# Minibinder against a Bacillales transketolase

The target is transketolase from Bacillales, possibly a single domain of the enzyme.

Target sequence: MTRQDVPTLAATAELAYEGVKKGAYVVSPAKNGAPEALLLATGSEVGLAVKAQEALAAEGIHVSVISMPSWDRFEAQPKSYRDEVLPPAVTKRLAIEMGASLGWERYVGAEGDILAIDRFGASAPGEKIMAEYGFTVDNVVRRTKALLGK

Starting minibinder: DEDLDLYIIAASTIAIVSFIRFEENPNMSDEEKKELKDFYEELLEIAKDVDTDDAKYLIKMVKEYLKALN

Predicted starting complex, target first:
Amino acid sequence: MTRQDVPTLAATAELAYEGVKKGAYVVSPAKNGAPEALLLATGSEVGLAVKAQEALAAEGIHVSVISMPSWDRFEAQPKSYRDEVLPPAVTKRLAIEMGASLGWERYVGAEGDILAIDRFGASAPGEKIMAEYGFTVDNVVRRTKALLGK
Amino acid sequence: DEDLDLYIIAASTIAIVSFIRFEENPNMSDEEKKELKDFYEELLEIAKDVDTDDAKYLIKMVKEYLKALN
């Protein structure tokens, strides 16, 4: 008898590796399978997005978290894959980028939003300064609700 | 190695997500905790000789997670 919880970590890491090779993938789908919005993130921003997903779910708002480590690899995928990861019907999309916003417009679209820092060559110092730029669970939740008119 | 670098990026994401789910699950069995610890220890072994910022980030993060599991 297979243990349901064991293959999830090793198999999940292999699926995530395949997703990274394709440039983007759904890290944490909406619990109900019908997301109202998408949170787009890379690297360390994924943790913030997942925590925001949980906070939103506690309020009955279901979102999917998408990891997008490589736009070039993602653009090379067939349309069917690109639509699976970024469903055209889900137009409310928030990108979370602890860096420049340039390029995210393509993925969040006209009804989406970008939480970013538009400064050349600067890394934000310290966790306290990142909170001052709005990289907090509460602000991600607020921005997502604003997109949804809530 | 590009394949290893990409795996490290993916594994970092899974390490983060699995730890958040551990924090959410007060009833995680000893068996589930062991699987999580084993996964994190394997990631340390895979990343130990990789000289990239992504690998350094993974190592730092996973060490904190292992500390919290004990």
């Amino acid at each position: 008898m297979t243990r349901q919880d064991v293959p999830t970590l090793a198999a999940t890491a292999e699926l995530a590796y395949e997703g990274v090779k394709k440039g983007a993938y759904v890290v944490s789908p909406a619990k109900n399978g019908a997301p109202e919005a998408l949170l787009l993130a890379t690297g360390s921003e994924v943790g913030l997005a997942v925590k925001a997903q949980e906070a939103l779910a506690a309020e009955g708002i279901h979102v999917s978290v998408i990891s997008m480590p490589s736009w070039d690899r993602f653009e090379a995928q067939p349309k069917s894959y690109r639509d699976e990861v970024l469903p055209p019907a889900v137009t409310k999309r928030l990108a979370i980028e602890m860096g420049a916003s340039l390029g995210w417009e393509r993925y969040v679209g006209a009804e989406g939003d970008i939480l970013a820092i538009d400064r050349f060559g600067a890394s934000a110092p310290g966790e306290k300064i990142m909170a001052e730029y709005g990289f907090t669970v509460d602000n991600v939740v607020r921005r997502t609700k604003a997109l949804l008119g809530k | 190695d590009e394949d290893l670098d990409l795996y490290i990026i993916a594994a970092s994401t899974i390490a983060i997500v699995s730890f958040i789910r551990f924090e959410e699950n007060p009833n995680m069995s000893d068996e589930e905790k062991k699987e999580l610890k084993d996964f994190y220890e394997e990631l340390l072994e895979i990343a130990k000789d990789v000289d990239t910022d992504d690998a350094k980030y993974l190592i730092k993060m996973v060490k904190e997670y292992l500390k919290a599991l004990n």

All structures and binding effects here are computed predictions that only experiments could confirm.

## Helix 1 and the surface around target Y17

The first mutant, D3F/T13S/F39S, is predicted to bind much more weakly than the reference (the best binder so far, here the starting design). In binder helix 1, F3 trades a hydrogen bond to target Y17 for packing against Y17 and V20. S13 leaves target V27 to lie against V46 and hydrogen-bond to S67. In helix 2, S39 still reaches target L9 but, lacking the ring, no longer covers A13. The binder also shifts, breaking the salt bridge from its E2 to target R73, so the loss cannot be assigned to any one change.

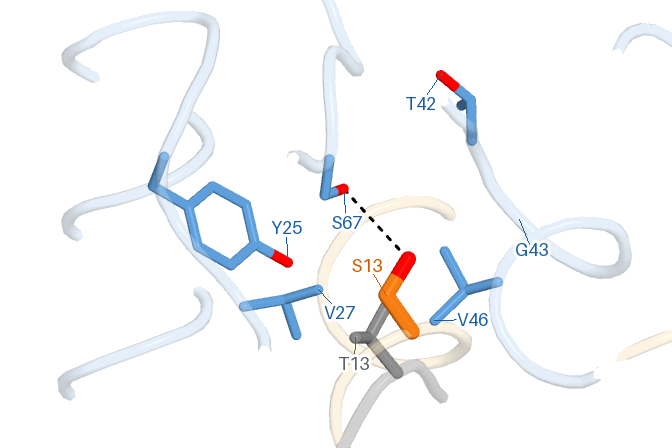
T13S near target V27, V46 and S67, with the old side chain in gray, the new one in orange and target residues in blue. These views use one predicted model apiece and draw its polar contacts as dashes; only those that persist from model to model count as bonds in the text.

L6F is also predicted to bind far more weakly. The reference leucine rests against target Y17 and V20, whereas the mutant cannot be placed reliably on the target. A rigid ring may fit poorly here, although it is just as hydrophobic.

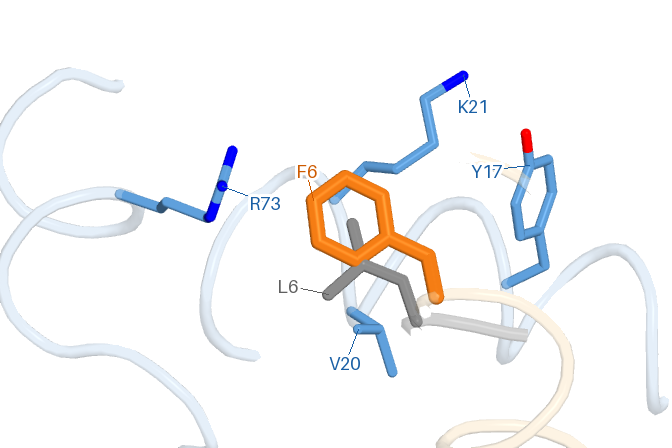
L6F beside target Y17, V20, K21 and R73.

With D3M, predicted binding is again much weaker. Methionine gives up the carboxylate that hydrogen-bonds to target Y17, and no convincing binding mode emerges. Together with the earlier F3 mutant, this suggests that the start of helix 1 prefers a polar or acidic side chain.

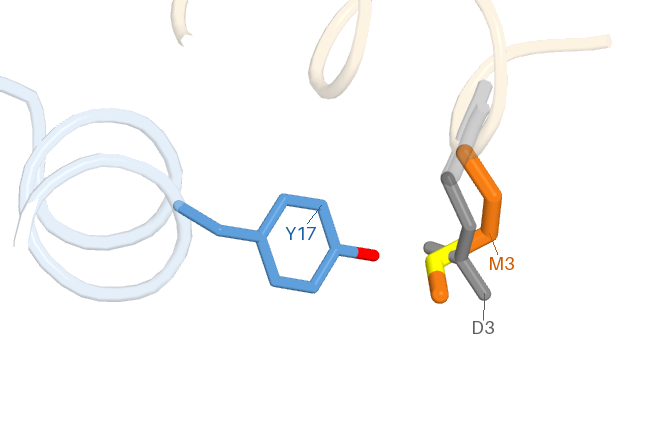
D3M next to target Y17.

L6I is predicted to bind much more weakly too. Isoleucine keeps the contacts with target Y17 and V20 and adds K21, while binder Y57 reaches target S44, so the contacts do not explain the loss. Since phenylalanine also fares badly, the particular shape of leucine may matter.

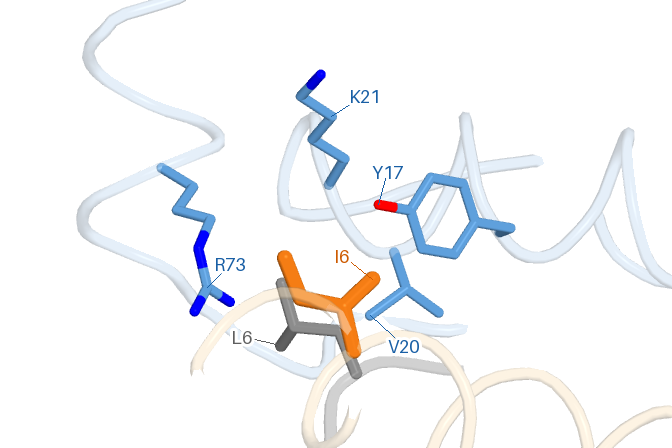
L6I among target Y17, V20, K21 and R73.

## Positions near target L9 and R3

For S18H, the prediction is weaker binding. The helix 1 serine only grazes target L9, while histidine packs against it, as does binder E35 in this mutant. More contact brings no benefit here, perhaps because a bulky polar ring is a poor partner for leucine.

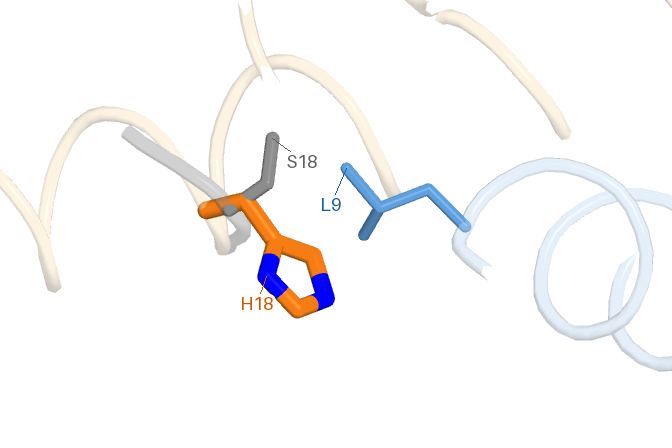
S18H alongside target L9.

E31D leaves predicted binding about the same. Neither acid makes a lasting target contact from this helix 2 position, so shortening the side chain while keeping its charge plausibly matters little. Binder E35 again settles against target L9, with no evident benefit.

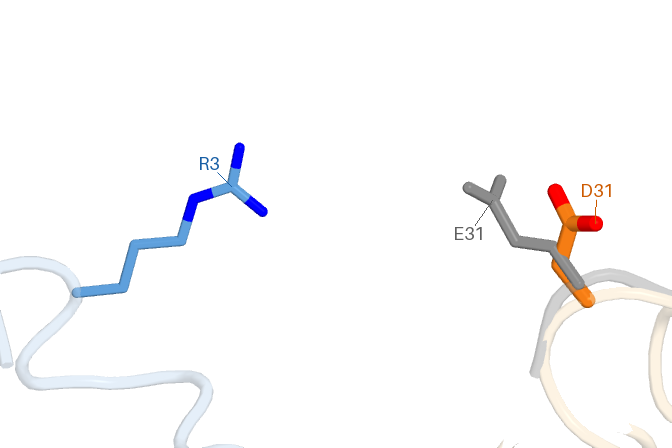
E31D shown with target R3.

## Along the binding face of helix 1

Y7F/I14T/I20V is predicted to bind about as tightly as the reference. Y7 lies against target A13 and Y17, but F7 only brushes Y17. The smaller T14 keeps target T12 and A13 while losing A16, and V20 preserves the packing against target G47, V50 and K51. Elsewhere, binder V17 and R21 gain contacts with target T12, which may offset weakened contacts around target Y17 and V27.

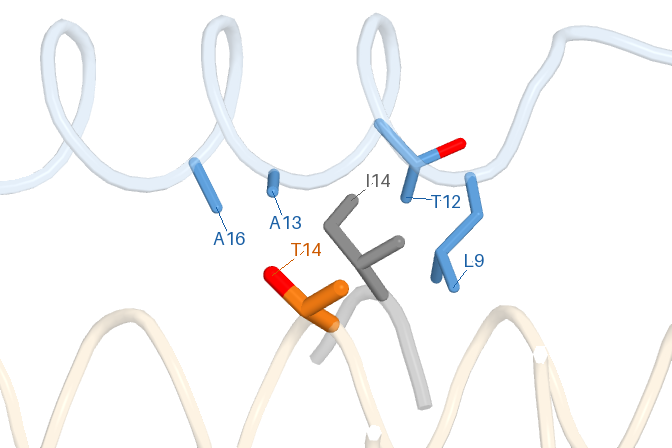
I14T facing target L9, T12, A13 and A16.

On its own, Y7F is predicted to bind far more weakly. Only a hydroxyl is removed from the ring that meets target A13 and Y17, yet the model finds no dependable placement for the binder. The reference contacts do not show why. Because the previous mutant tolerates F7, its effect apparently depends on the accompanying changes.

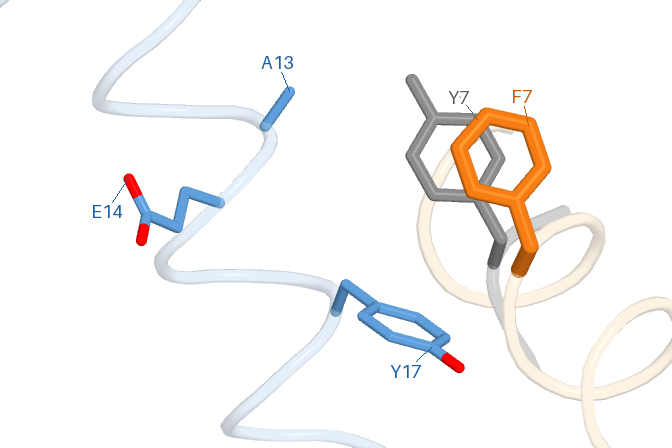
Y7F near target A13, E14 and Y17.

Much weaker binding is also predicted for L6R/Y7F/E35N. It puts a charge where leucine packs against target Y17 and V20, and alters a helix 2 residue that just skims target L9. The binding mode is uncertain, and since Y7F alone causes a similar loss, little can be concluded about R6 or N35.

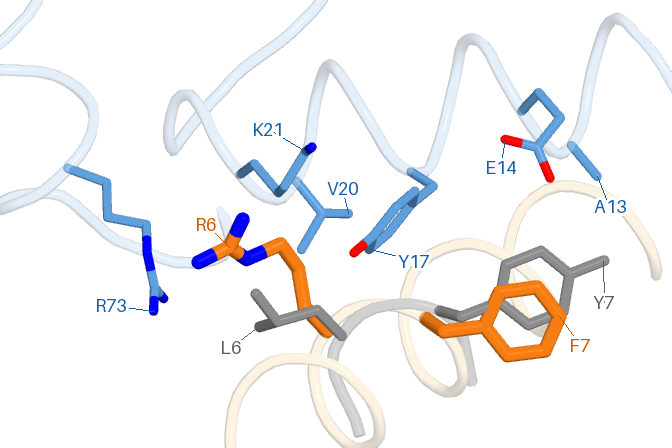
L6R and Y7F, laid onto the reference pose, with target A13, Y17, V20 and K21.

Y7L/I16H is likewise predicted to bind much more weakly. Leucine removes the aromatic ring next to target A13 and Y17, while histidine brings a polar ring to a position in faint contact with target G43 and G47. With no trustworthy model of the complex, either change could be responsible.

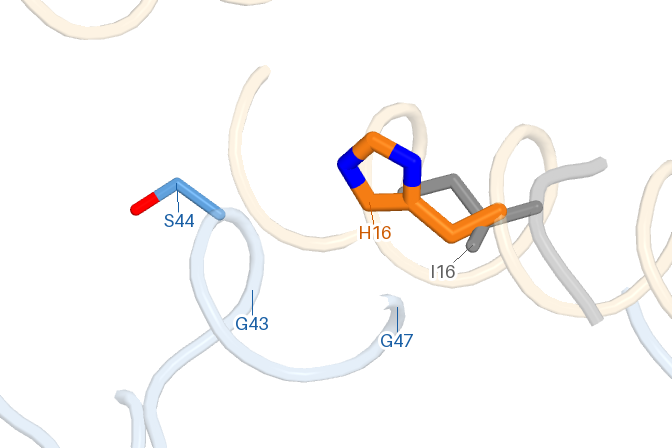
I16H near target G43, S44 and G47.

## The ends of helix 1

D3E/E24S is predicted to bind more tightly and becomes the reference. At the far end of helix 1, E24 holds a negative charge close to target E54, and serine replaces that likely repulsion with a hydrogen bond. At the near end, E3 stays acidic but loses the hydrogen bond to target Y17, which shows that this bond is dispensable in this mutant. The contacts point to S24 as the source of the gain, though neither change is tested alone.

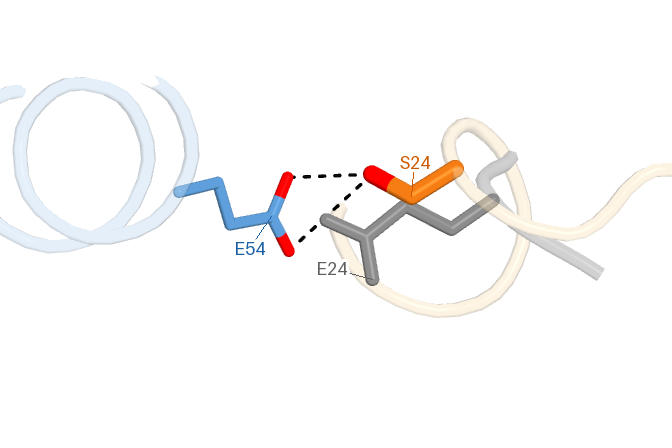
E24S opposite target E54.

## Around target L9 to A16 and the flanking contacts

Against this new reference, I14N/R21N/E35H is predicted to bind far more weakly. Binder I14 covers target T12, A13 and A16, while R21 only lightly meets S28. Binder E35 now forms a salt bridge with target R3, packs against L9 and hydrogen-bonds to its backbone. The mutant has no well-defined binding mode, possibly because it gives up both a hydrophobic side chain and an ion pair.

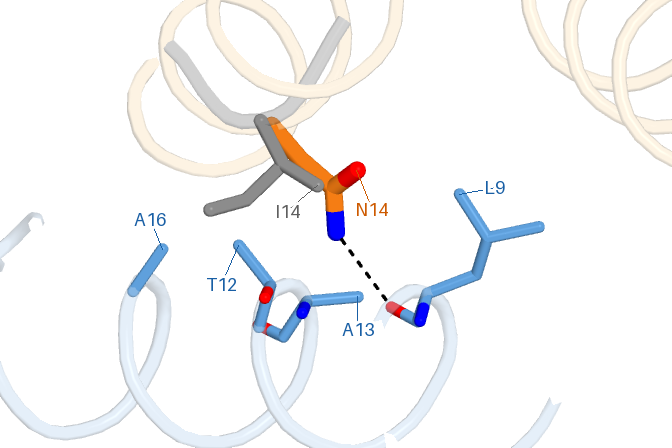
I14N with target L9, T12, A13 and A16.

Predicted binding is much weaker for Y7F/A10L as well. Binder A10 sits against target A16 and Y17, where leucine might lack room. The model cannot settle on a placement, but Y7F is already damaging by itself in the starting design, so crowding at position 10 remains a guess.

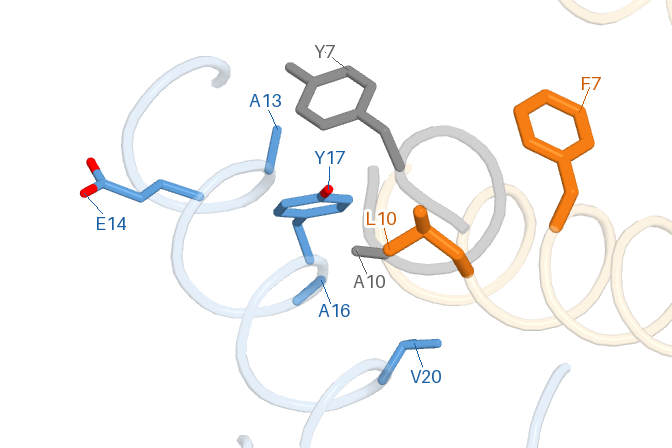
A10L and Y7F facing target A13, A16, Y17 and V20.

E2Q/L36S makes little difference to predicted binding. Neutral Q2 loses the salt bridge to target R73, and the short S36 in helix 2 keeps only a trace of leucine's contact with target L9. Neither interaction appears essential, and a salt bridge at the fringe of an interface often contributes little because water competes for both charges.

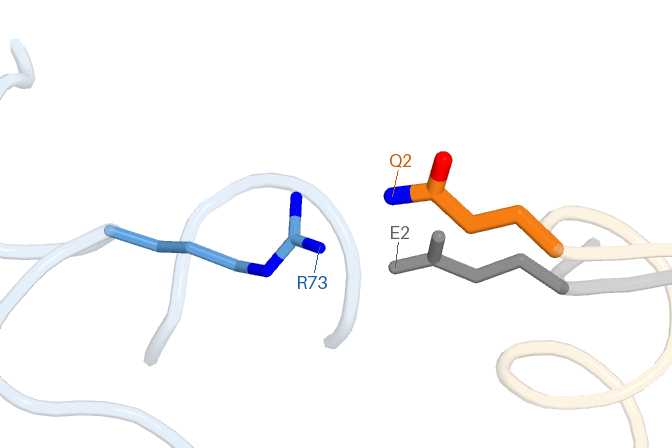
E2Q beside target R73.

I14K/E35L is predicted to bind much more weakly. Lysine brings a charge to the largely nonpolar patch at target T12, A13 and A16, and leucine cannot reproduce the salt bridge to target R3 or the side-chain hydrogen bond to the L9 backbone. No reliable complex results. As in the N14 mutant, positions 14 and 35 change together, so their effects cannot be separated.

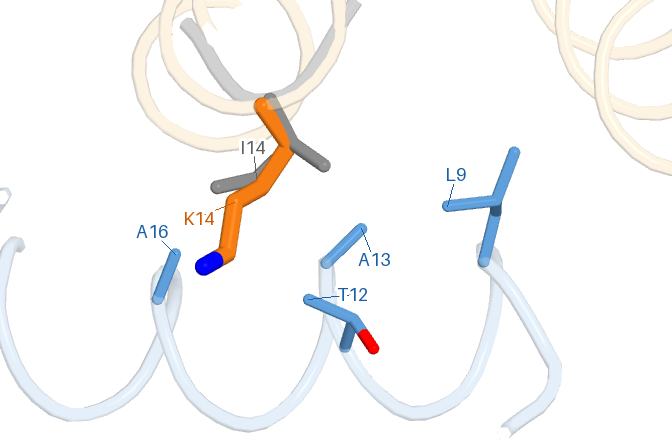
I14K against target L9, T12, A13 and A16.

## The patches at target G47 and L9

I16M is predicted to bind more tightly and is carried forward as the reference. Isoleucine scarcely reaches target G47, whereas methionine lies across S44, V46 and G47. Neighbouring binder T13 also moves its contact from target V27 to V46. The longer, flexible, nonpolar side chain probably fills space that isoleucine leaves open, helped by glycine's lack of a side chain.

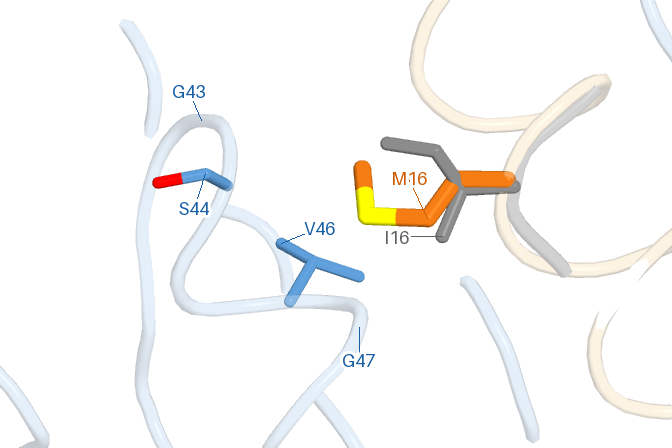
I16M with target G43, S44, V46 and G47.

Tighter binding is also predicted for S18A/L36M/L58M, which becomes the reference. A18 packs against target L9 where serine hardly does, and M36 maintains leucine's contact with the same residue. M58, in helix 3, makes no persistent target contact. Binder E35 gains target T8, while binder I20 loses V50. Alanine is small, nonpolar and helix-favoring, so it may suit this spot better than serine or histidine, but the gain belongs to the three changes together.

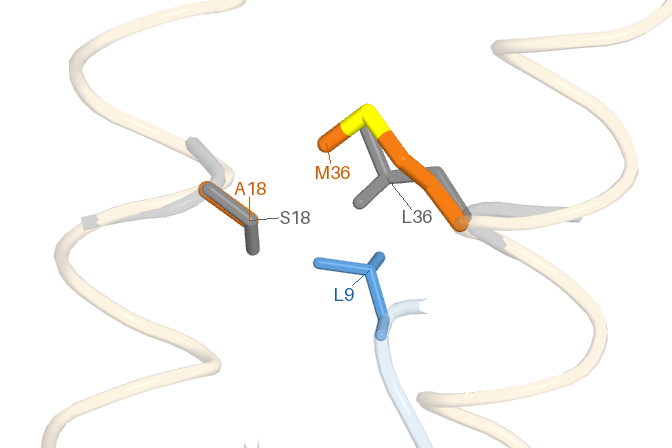
L36M and S18A around target L9.

## Final design

The best design overall carries D3E/I16M/S18A/E24S/L36M/L58M. It is predicted to bind much more tightly than the starting design, with a confidently modelled interface.

Final sequence: DEELDLYIIAASTIAMVAFIRFESNPNMSDEEKKEMKDFYEELLEIAKDVDTDDAKYMIKMVKEYLKALN

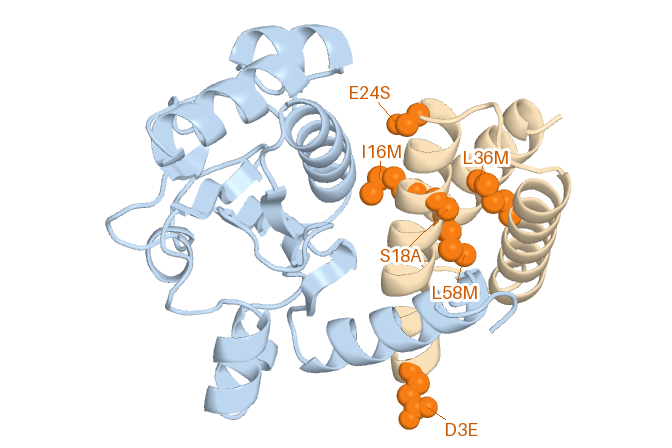
The final complex, with the target in pale blue, the binder in pale orange and side chains that differ from the start as orange spheres.

## What the target wants

The predictions favor a closely fitted, mostly nonpolar face on binder helix 1. Around target A13, A16, Y17 and V20, they favor leucine at position 6 and tyrosine at 7, with A10 and I14 retained. Evidence for the last two comes only from combined changes, and threonine at 14 is tolerated in one such mutant. Further along, methionine at 16 suits target S44, V46 and G47, with binder T13, V17 and I20 extending the packing from V46 to K51.

At target L9, the favored arrangement is a small nonpolar residue at 18, supported by M36 and F39 from helix 2 and by E35 bonding to the target backbone. At the edges, the predictions favor an acid at 3 and a neutral hydrogen-bonding residue at 24 opposite target E54, with binder R21 bonding to target S28. Positions 2, 31 and 36 appear more forgiving.

The predictions argue against hydrophobic side chains at 3, histidine at 18 and, less directly, a negative charge facing target E54 or asparagine or lysine at 14. Even conservative changes at 6 and 7 can sharply weaken predicted binding.